# Nanobody substitutions at the KorC interface

The target was KorC from Enterobacterales, with this sequence: MSKAKEQLARESAIAEGLNPNTLLPFSSGWERPAGEDMRIILRMAGFTGSMAANYAGVEARQIRRWVAGEPPATYAGWCLLVVAAGLGYIPQ

The starting nanobody, numbered sequentially rather than by an antibody scheme, was: QLQLVESGGGLVQAGGSLRLSCTASGSTLFMGWFRQGPGKEREFVAVIVTASGSTYYVDSVKGRFTISRDNAKNTLYLQMNSLKSEDTAVYYCAAVSAGDYDDLYWGKGTRVTVSS

Predicted complex (target, then binder):
């Protein structure tokens, strides 16, 4: 039942304040995650900054910059963290 | 292995109220309610995040249904007010376990019938 699990996880993230437009496909109105979106996703993934960095293949300081929004996370980096948080693959 | 046991379903007249309960055998990350009406696919109703108590509802039940938890009893509730015939469904408790977060667990369901 991976679809139902991912749906419940997505609705839980939205309940926590996640901007639902960060879950849209890139070409269909995707909005860049703000710091709060990042914190929600990292918390749901159970990631420290270094765990997120290892998972996404970036330096730990890059995760801190993404949380600060300077710059915001890349779409590809975001999609990886969304999967790690249990929200599933962003549909195309 | 997380076990979920629902109760509280029944027959109620339109406009009435009903409270569903679901007791979990272990720790959860988030819990929710889904429902399946006659001839329909199972649909999301409401979710609560166990640690924070944050909630979210499908639009069709906002203002009428309230999801809540008693953390001490590890029990999820759904208070359903102002019931309509379209609320008739089997209601399922669902949860993601804190100890086995890769799986979604389901109760057996409890039937709610709203008569005119």
């Amino acid at each position: 039942m991976s679809k139902a699990k991912e749906q419940l996880a997505r609705e839980s993230a939205i309940a926590e304040g996640l901007n639902p437009n960060t879950l849209l496909p890139f070409s269909s109105g995707w909005e860049r995650p703000a710091g709060e979106d990042m914190r929600i996703i990292l918390r749901m993934a159970g990631f420290t900054g270094s765990m997120a960095a290892n998972y996404a293949g970036v330096e730990a300081r890059q995760i801190r910059r993404w949380v600060a929004g300077e710059p915001p996370a890349t779409y590809a980096g975001w999609c990886l963290l969304v999967v790690a948080a249990g929200l599933g693959y962003i549909p195309q | 292995q997380l076990q979920l046991v629902e109760s509280g379903g029944g027959l109620v007249q339109a406009g009435g109220s009903l409270r569903l309960s679901c007791t979990a055998s272990g720790s959860t990350l988030f819990m929710g309610w889904f429902r399946q009406g006659p001839g329909k696919e199972r649909e999301f109703v409401a979710v609560i995040v166990t640690a924070s108590g944050s909630t979210y509802y499908v639009d069709s039940v906002k203002g009428r249904f309230t999801i809540s938890r008693d953390n001490a009893k590890n029990t999820l509730y759904l208070q359903m007010n102002s019931l309509k015939s379209e609320d008739t469904a089997v209601y399922y408790c669902a949860a993601v376990s804190a100890g086995d977060y890769d799986d979604l667990y389901w109760g057996k369901g409890t039937r709610v019938t709203v008569s005119s």

Every structure and binding outcome described here was predicted by computation, and none was measured.

## CDR1 and the N-terminal helix of KorC

The first design carried F30V, and its predicted binding was stronger than that of the starting nanobody. F30, in the first complementarity-determining region (CDR1), had rested against L8, A9 and S12 on the target's N-terminal helix. Valine kept L8 and S12 but no longer reached A9. Elsewhere, binder F44 lost its contact with target L8, and binder Y101 lost a backbone hydrogen bond to target K5.

These losses do not explain the gain, although a compact hydrophobic side chain may fit beside the helix more easily than an aromatic ring. F30V was kept, and this design became the parent, the best design so far, on which the next was built and against which it was judged.

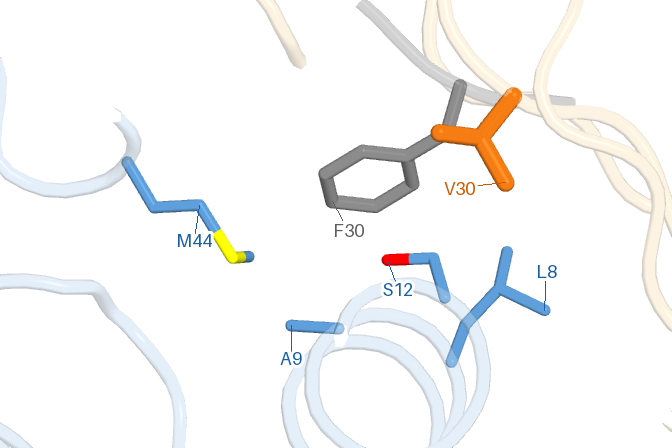
F30V is shown with KorC L8, A9, S12 and M44, with the old side chain in gray, the new one in orange and the target's residues in blue. Dashes in these pictures mark polar contacts in a single prediction; some don't hold up in repeat predictions, and the text doesn't count them.

## CDR2 and its flanking strands

With T50I, computed binding stayed about level with the parent. Neither threonine nor isoleucine at this CDR2 position made a consistent contact with KorC. Exchanging a hydroxyl group for more hydrocarbon probably mattered little because the side chain had no partner on the target. The parent kept T50.

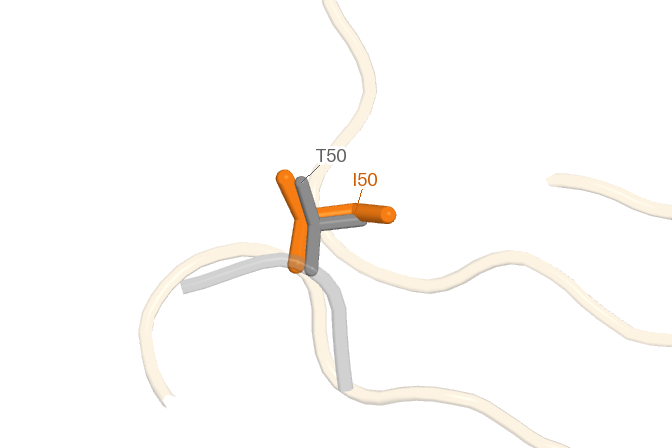
T50I is shown with no KorC residue close enough to be drawn.

S54G scored below the parent. Binder S54 had lain against target A15 and formed a hydrogen bond with target E16, whereas glycine only grazed them. A serine hydroxyl is a good partner for a glutamate carboxylate and takes up little room, so losing it is a likely reason for the drop. The extra backbone freedom of glycine may have added to the cost. S54 stayed.

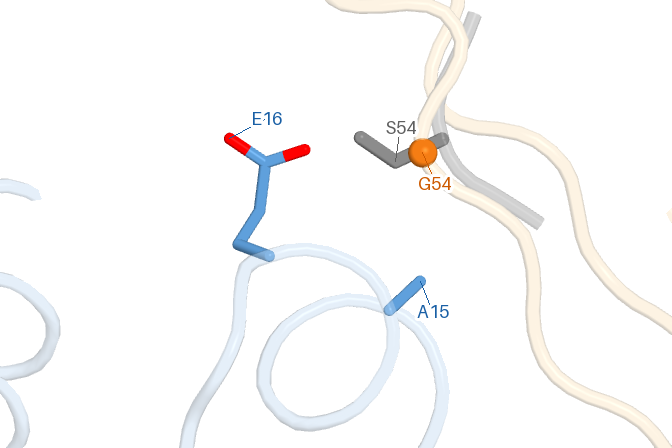
S54G is shown beside KorC A15 and E16.

One position along, T55R made no appreciable difference to predicted binding. Threonine had only brushed target A15, and arginine did the same. Although the helix carries acidic residues, the new positive charge formed no salt bridge with them. Neighboring side chains on a strand tend to point in opposite directions, which may be why positions 54 and 55 responded so differently. The substitution was not carried forward.

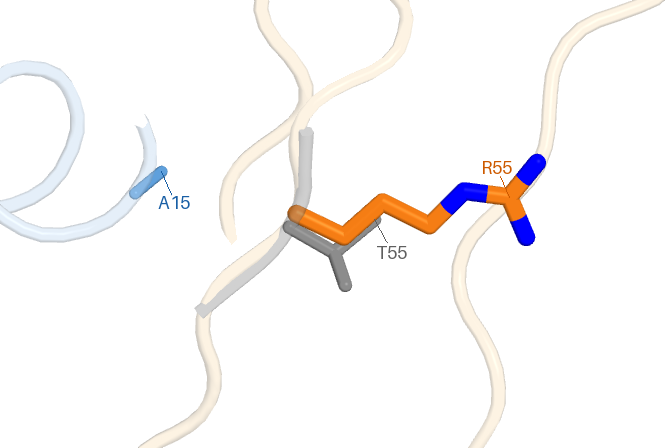
T55R is shown with KorC A15.

V47S produced a large predicted loss. In the parent, V47 sat on the strand leading into CDR2 and pressed against target L8, E11 and S12, near the middle of the bound helix. With serine, the nanobody could not be placed reliably on KorC, so no new contacts can be described. Serine is smaller and more polar than valine, and it plausibly left the hydrophobic side chain of target L8 poorly covered. The parent retained V47.

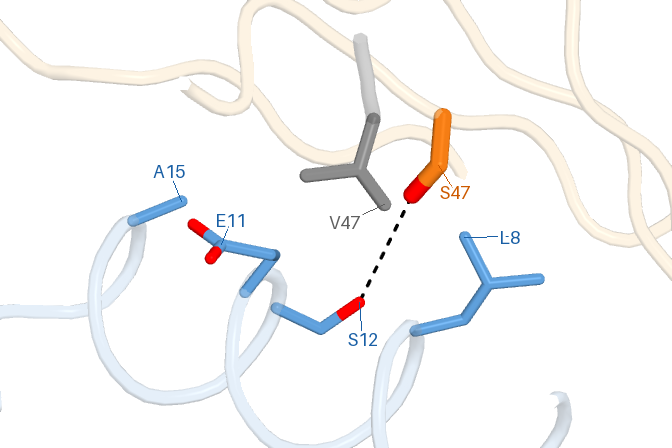
V47S is shown among KorC L8, E11, S12 and A15.

Computed binding went down sharply with V49H. The valine, in CDR2, had fitted against target S12 and E16, a helical turn apart, but the histidine design gave no dependable binding arrangement. Polar target residues do not always call for a polar partner, since their carbon atoms also offer a surface to pack against. A broad imidazole ring may simply have been the wrong shape for that surface, and V49 was left in place.

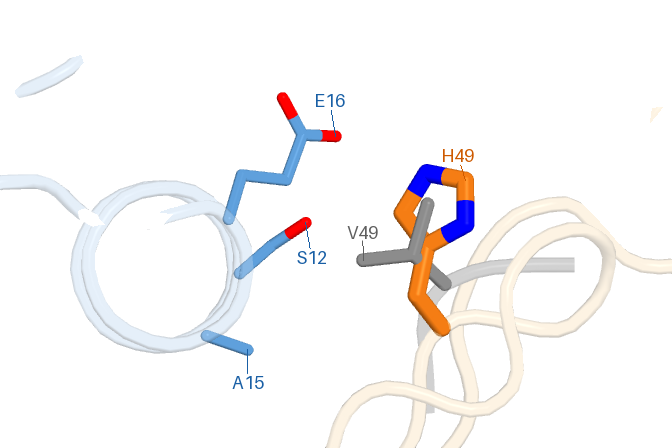
V49H is shown with KorC S12, A15 and E16.

## CDR3 and the start of the helix

Y101P gave a predicted gain over the parent. Y101, in CDR3, had no persistent contact with KorC in the parent, having lost its backbone hydrogen bond to target K5 when F30V came in. With proline at this position, the bond was back.

Proline has no backbone NH to donate, so it presumably accepted the bond through its carbonyl oxygen. Its ring restricts backbone rotation and may have held the loop in a shape that presented this oxygen to the lysine. In this way a side chain can matter without touching the target itself. The F30V/Y101P design became the parent.

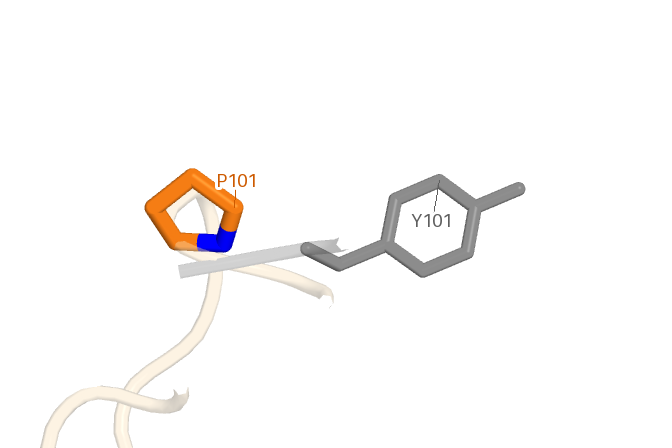
Y101P is shown alone, as no KorC residue lies near enough to be drawn.

## The surface facing the middle of the helix

Predicted binding was weaker with V30K. Like valine, lysine lay against target L8 and S12, and it also added a hydrogen bond to S12. An extra bond need not be a net benefit: drawing a charged group partly out of water and ordering a long, flexible chain both carry costs, which may have outweighed it here. Valine had now outscored both phenylalanine and lysine, consistent with a preference for a short nonpolar group, and it was retained.

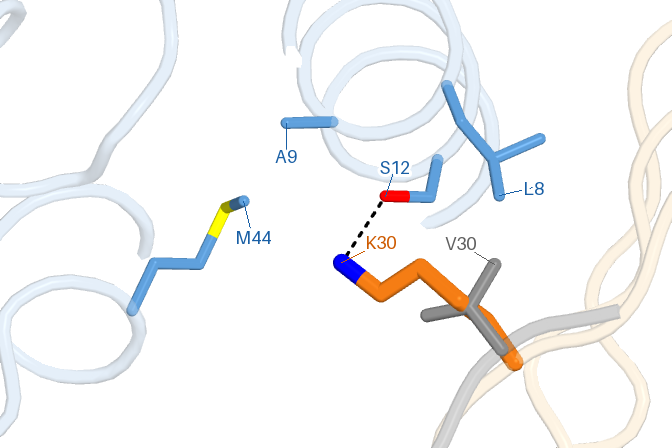
V30K is shown with KorC L8, A9, S12 and M44.

The V49Y design scored far below the parent. Where valine had nestled against target S12 and E16, tyrosine left the position of the nanobody uncertain. Tyrosine and histidine can both form hydrogen bonds, yet both fared badly here. Their shared feature of a rigid ring, much larger than valine, suggests that space at position 49 was limited. The parent was unchanged.

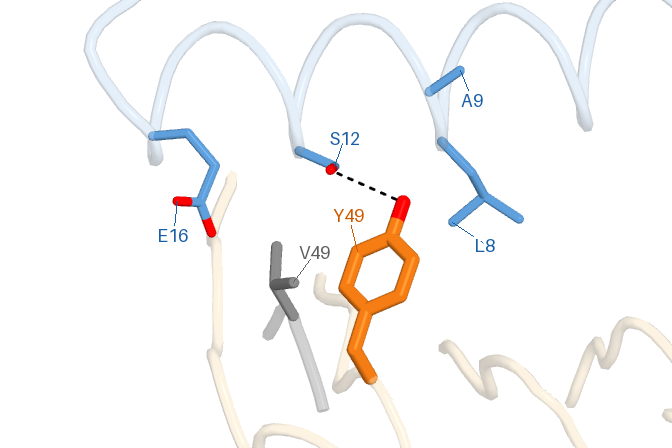
V49Y is shown alongside KorC L8, A9, S12 and E16.

G32I led to much weaker predicted binding. G32, on the strand just after CDR1, had made only glancing contact with target L8, and no trustworthy complex emerged for the isoleucine design. A glycine with little contact can look like an empty spot waiting to be filled, but its lack of a side chain may be what leaves room for the target. Isoleucine could have crowded target L8 or disturbed the surrounding nanobody side chains. G32 was kept.

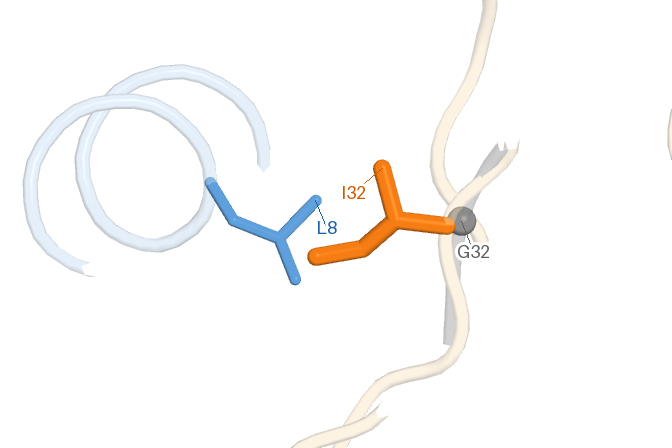
G32I is shown laid onto the parent's pose, with KorC L8 drawn.

With V47L, computed binding fell steeply. The parent's valine met target L8, E11 and S12, while the leucine design could not be positioned with confidence. Leucine is also hydrophobic, but it is longer by a carbon and branches farther from the backbone. Taken with V47S, this suggests that position 47 depended on the size and shape of valine as well as its nonpolar character. Valine again stayed.

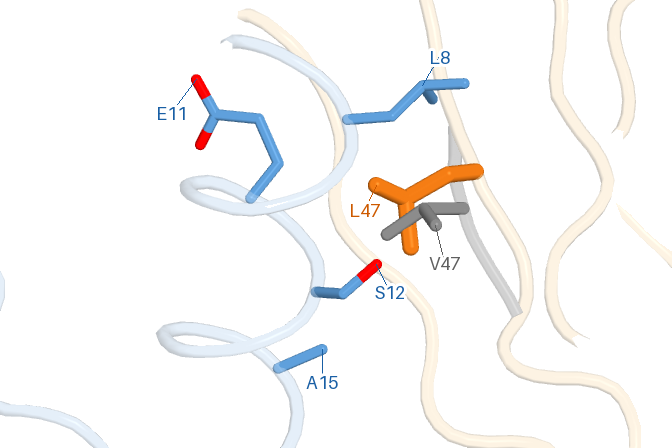
V47L is shown with KorC L8, E11, S12 and A15.

Y56G scored above the parent. The tyrosine, on the strand leaving CDR2, had spread across target E11, I14 and A15, whereas glycine only skimmed A15. The contacts alone do not account for this gain. The ring may have hindered the helix from settling against the rest of the nanobody, or glycine may have eased the local backbone, but no other residue was tried here to separate these ideas. The F30V/Y56G/Y101P design became the parent.

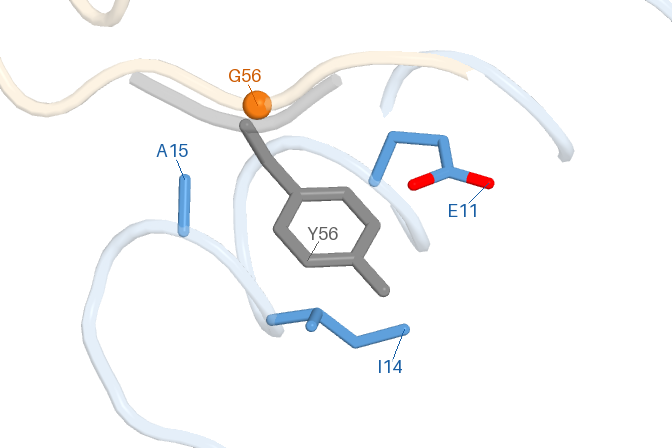
Y56G is shown next to KorC E11, I14 and A15.

T55F left predicted binding essentially where it was. Phenylalanine, like the threonine it replaced, came only marginally into contact with target A15. Both a long cation and an aromatic ring had now been accommodated without benefit, as would be expected of a side chain directed mostly away from the target. The parent kept T55.

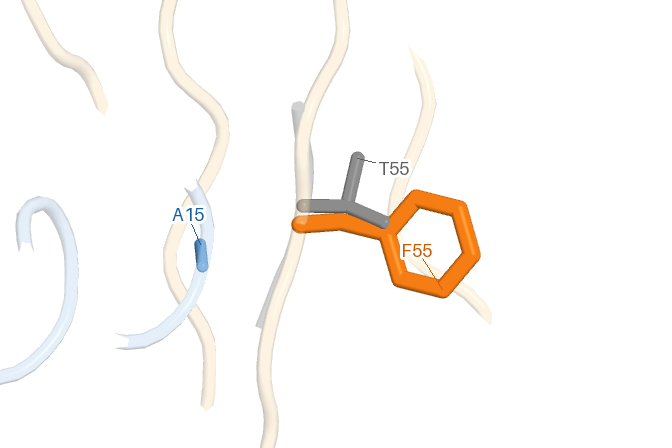
T55F is shown beside KorC A15.

## The two ends of the bound helix

L104E brought a large predicted loss. Binder L104, in CDR3, had rested on target A4 and K5. Glutamate still touched both and added a hydrogen bond to the backbone of K5, while binder D102 gained a salt bridge with that same lysine. Binder F44, which by this stage had regained its contact with target L8, lost it again.

An acidic residue near a lysine can look attractive, but the methyl group of alanine and the hydrocarbon stem of lysine form a largely nonpolar surface. Holding a carboxylate against it probably cost more than the new polar interactions returned, and the lost F44 contact may have contributed. L104 was retained.

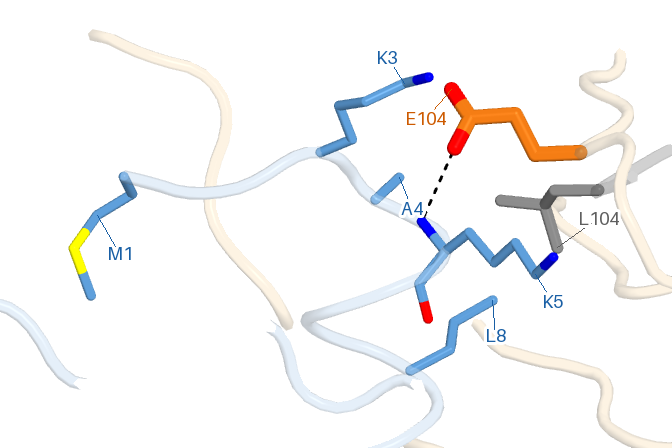
L104E is shown with KorC M1, K3, A4, K5 and L8.

The D102S design scored about the same as the parent. Aspartate had formed a backbone hydrogen bond with target K5, and serine preserved it. Because this interaction used the nanobody's main chain, the negative charge on the side chain appears to have been dispensable. With no clear gain, the substitution was not adopted.

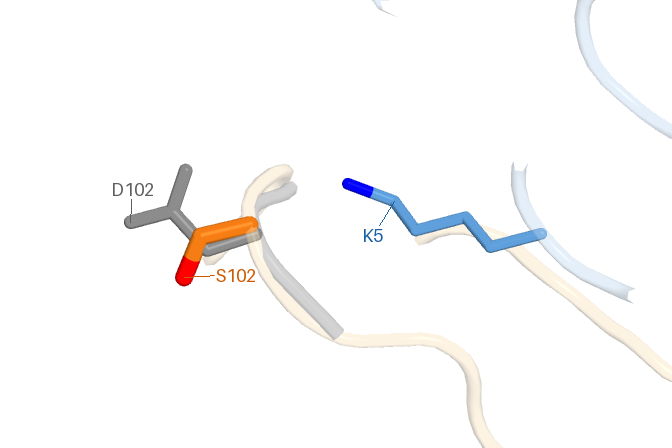
D102S is shown with KorC K5.

Back in CDR2, S52T had little effect on computed binding. Serine had been hydrogen-bonded to target E16, at the far end of the helix. Threonine kept that bond and also leaned against the glutamate. The hydroxyl common to both residues was probably the useful feature, since the added packing brought no evident advantage. S52 remained in the parent.

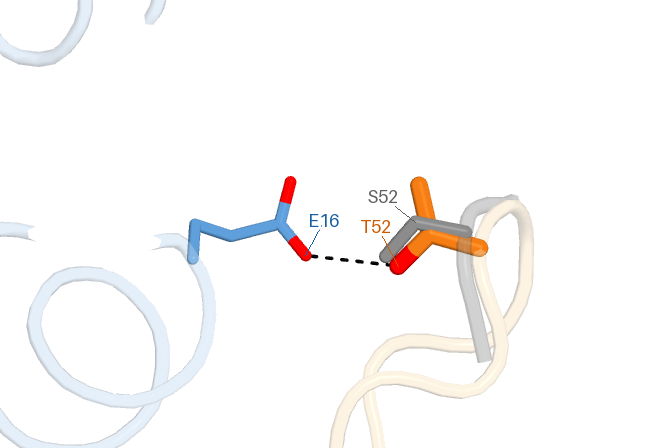
S52T is shown next to KorC E16.

D102E was also roughly neutral for predicted binding. The backbone hydrogen bond to target K5 gave way to a faint contact, and the longer acidic side chain formed no salt bridge. Aspartate, serine and glutamate thus performed similarly, which suggests that neither the charge nor this particular bond was decisive. The parent kept D102.

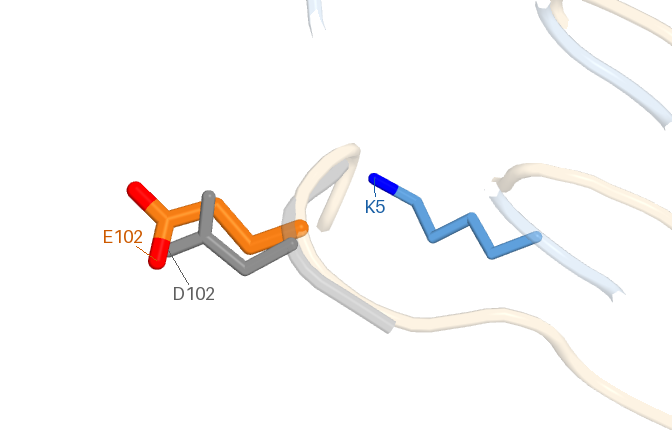
D102E is shown beside KorC K5.

## The interface as a whole

The best design overall was F30V/Y56G/Y101P, whose predicted binding was far stronger than that of the starting nanobody and whose interface was modelled with confidence. Its sequence was: QLQLVESGGGLVQAGGSLRLSCTASGSTLVMGWFRQGPGKEREFVAVIVTASGSTGYVDSVKGRFTISRDNAKNTLYLQMNSLKSEDTAVYYCAAVSAGDPDDLYWGKGTRVTVSS

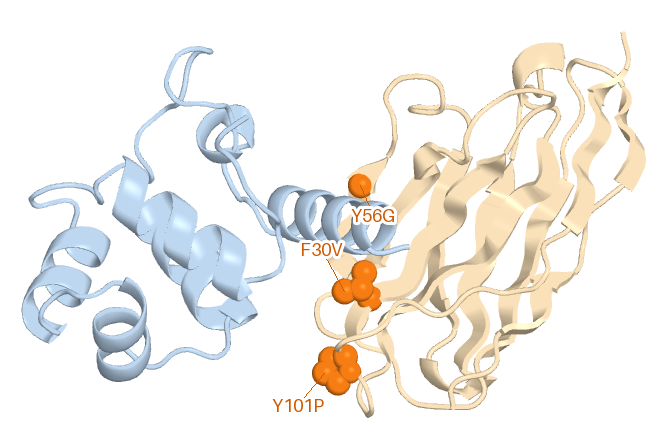
The whole final complex is shown with KorC in pale blue, the nanobody in pale orange and the F30V/Y56G/Y101P positions as orange spheres.

The predictions favored a close-fitting, mostly hydrophobic surface along the N-terminal helix of KorC. Target L8 lay at its center, surrounded by binder V30, F34, F44 and V47. F44 also reached target Q7 and E11, while V30, V47 and V49 gathered around target S12. Valine was the best residue tried at positions 30, 47 and 49, and glycine was much preferred to isoleucine at 32. The aromatic binder residues F34 and W106 covered target A4, although they, like F44, were never varied.

Toward the start of the helix, the predictions favored a nonpolar leucine at 104 against target A4 and K5, with proline at 101 offering a backbone hydrogen bond to K5. At the other end they favored small hydroxyl-bearing partners for target E16, namely serine or threonine at 52 and serine at 54. Glycine was preferred to tyrosine at 56, while positions 50, 55 and 102 tolerated the substitutions tried without gaining from them.

The changes to avoid, by these predictions, were added bulk at 32 or 49, a longer or a smaller polar side chain at 47, charge at 30 or 104, and removal of the serine at 54. Compact side chains that matched the shape of the helix generally served computed binding better than additional contacts did.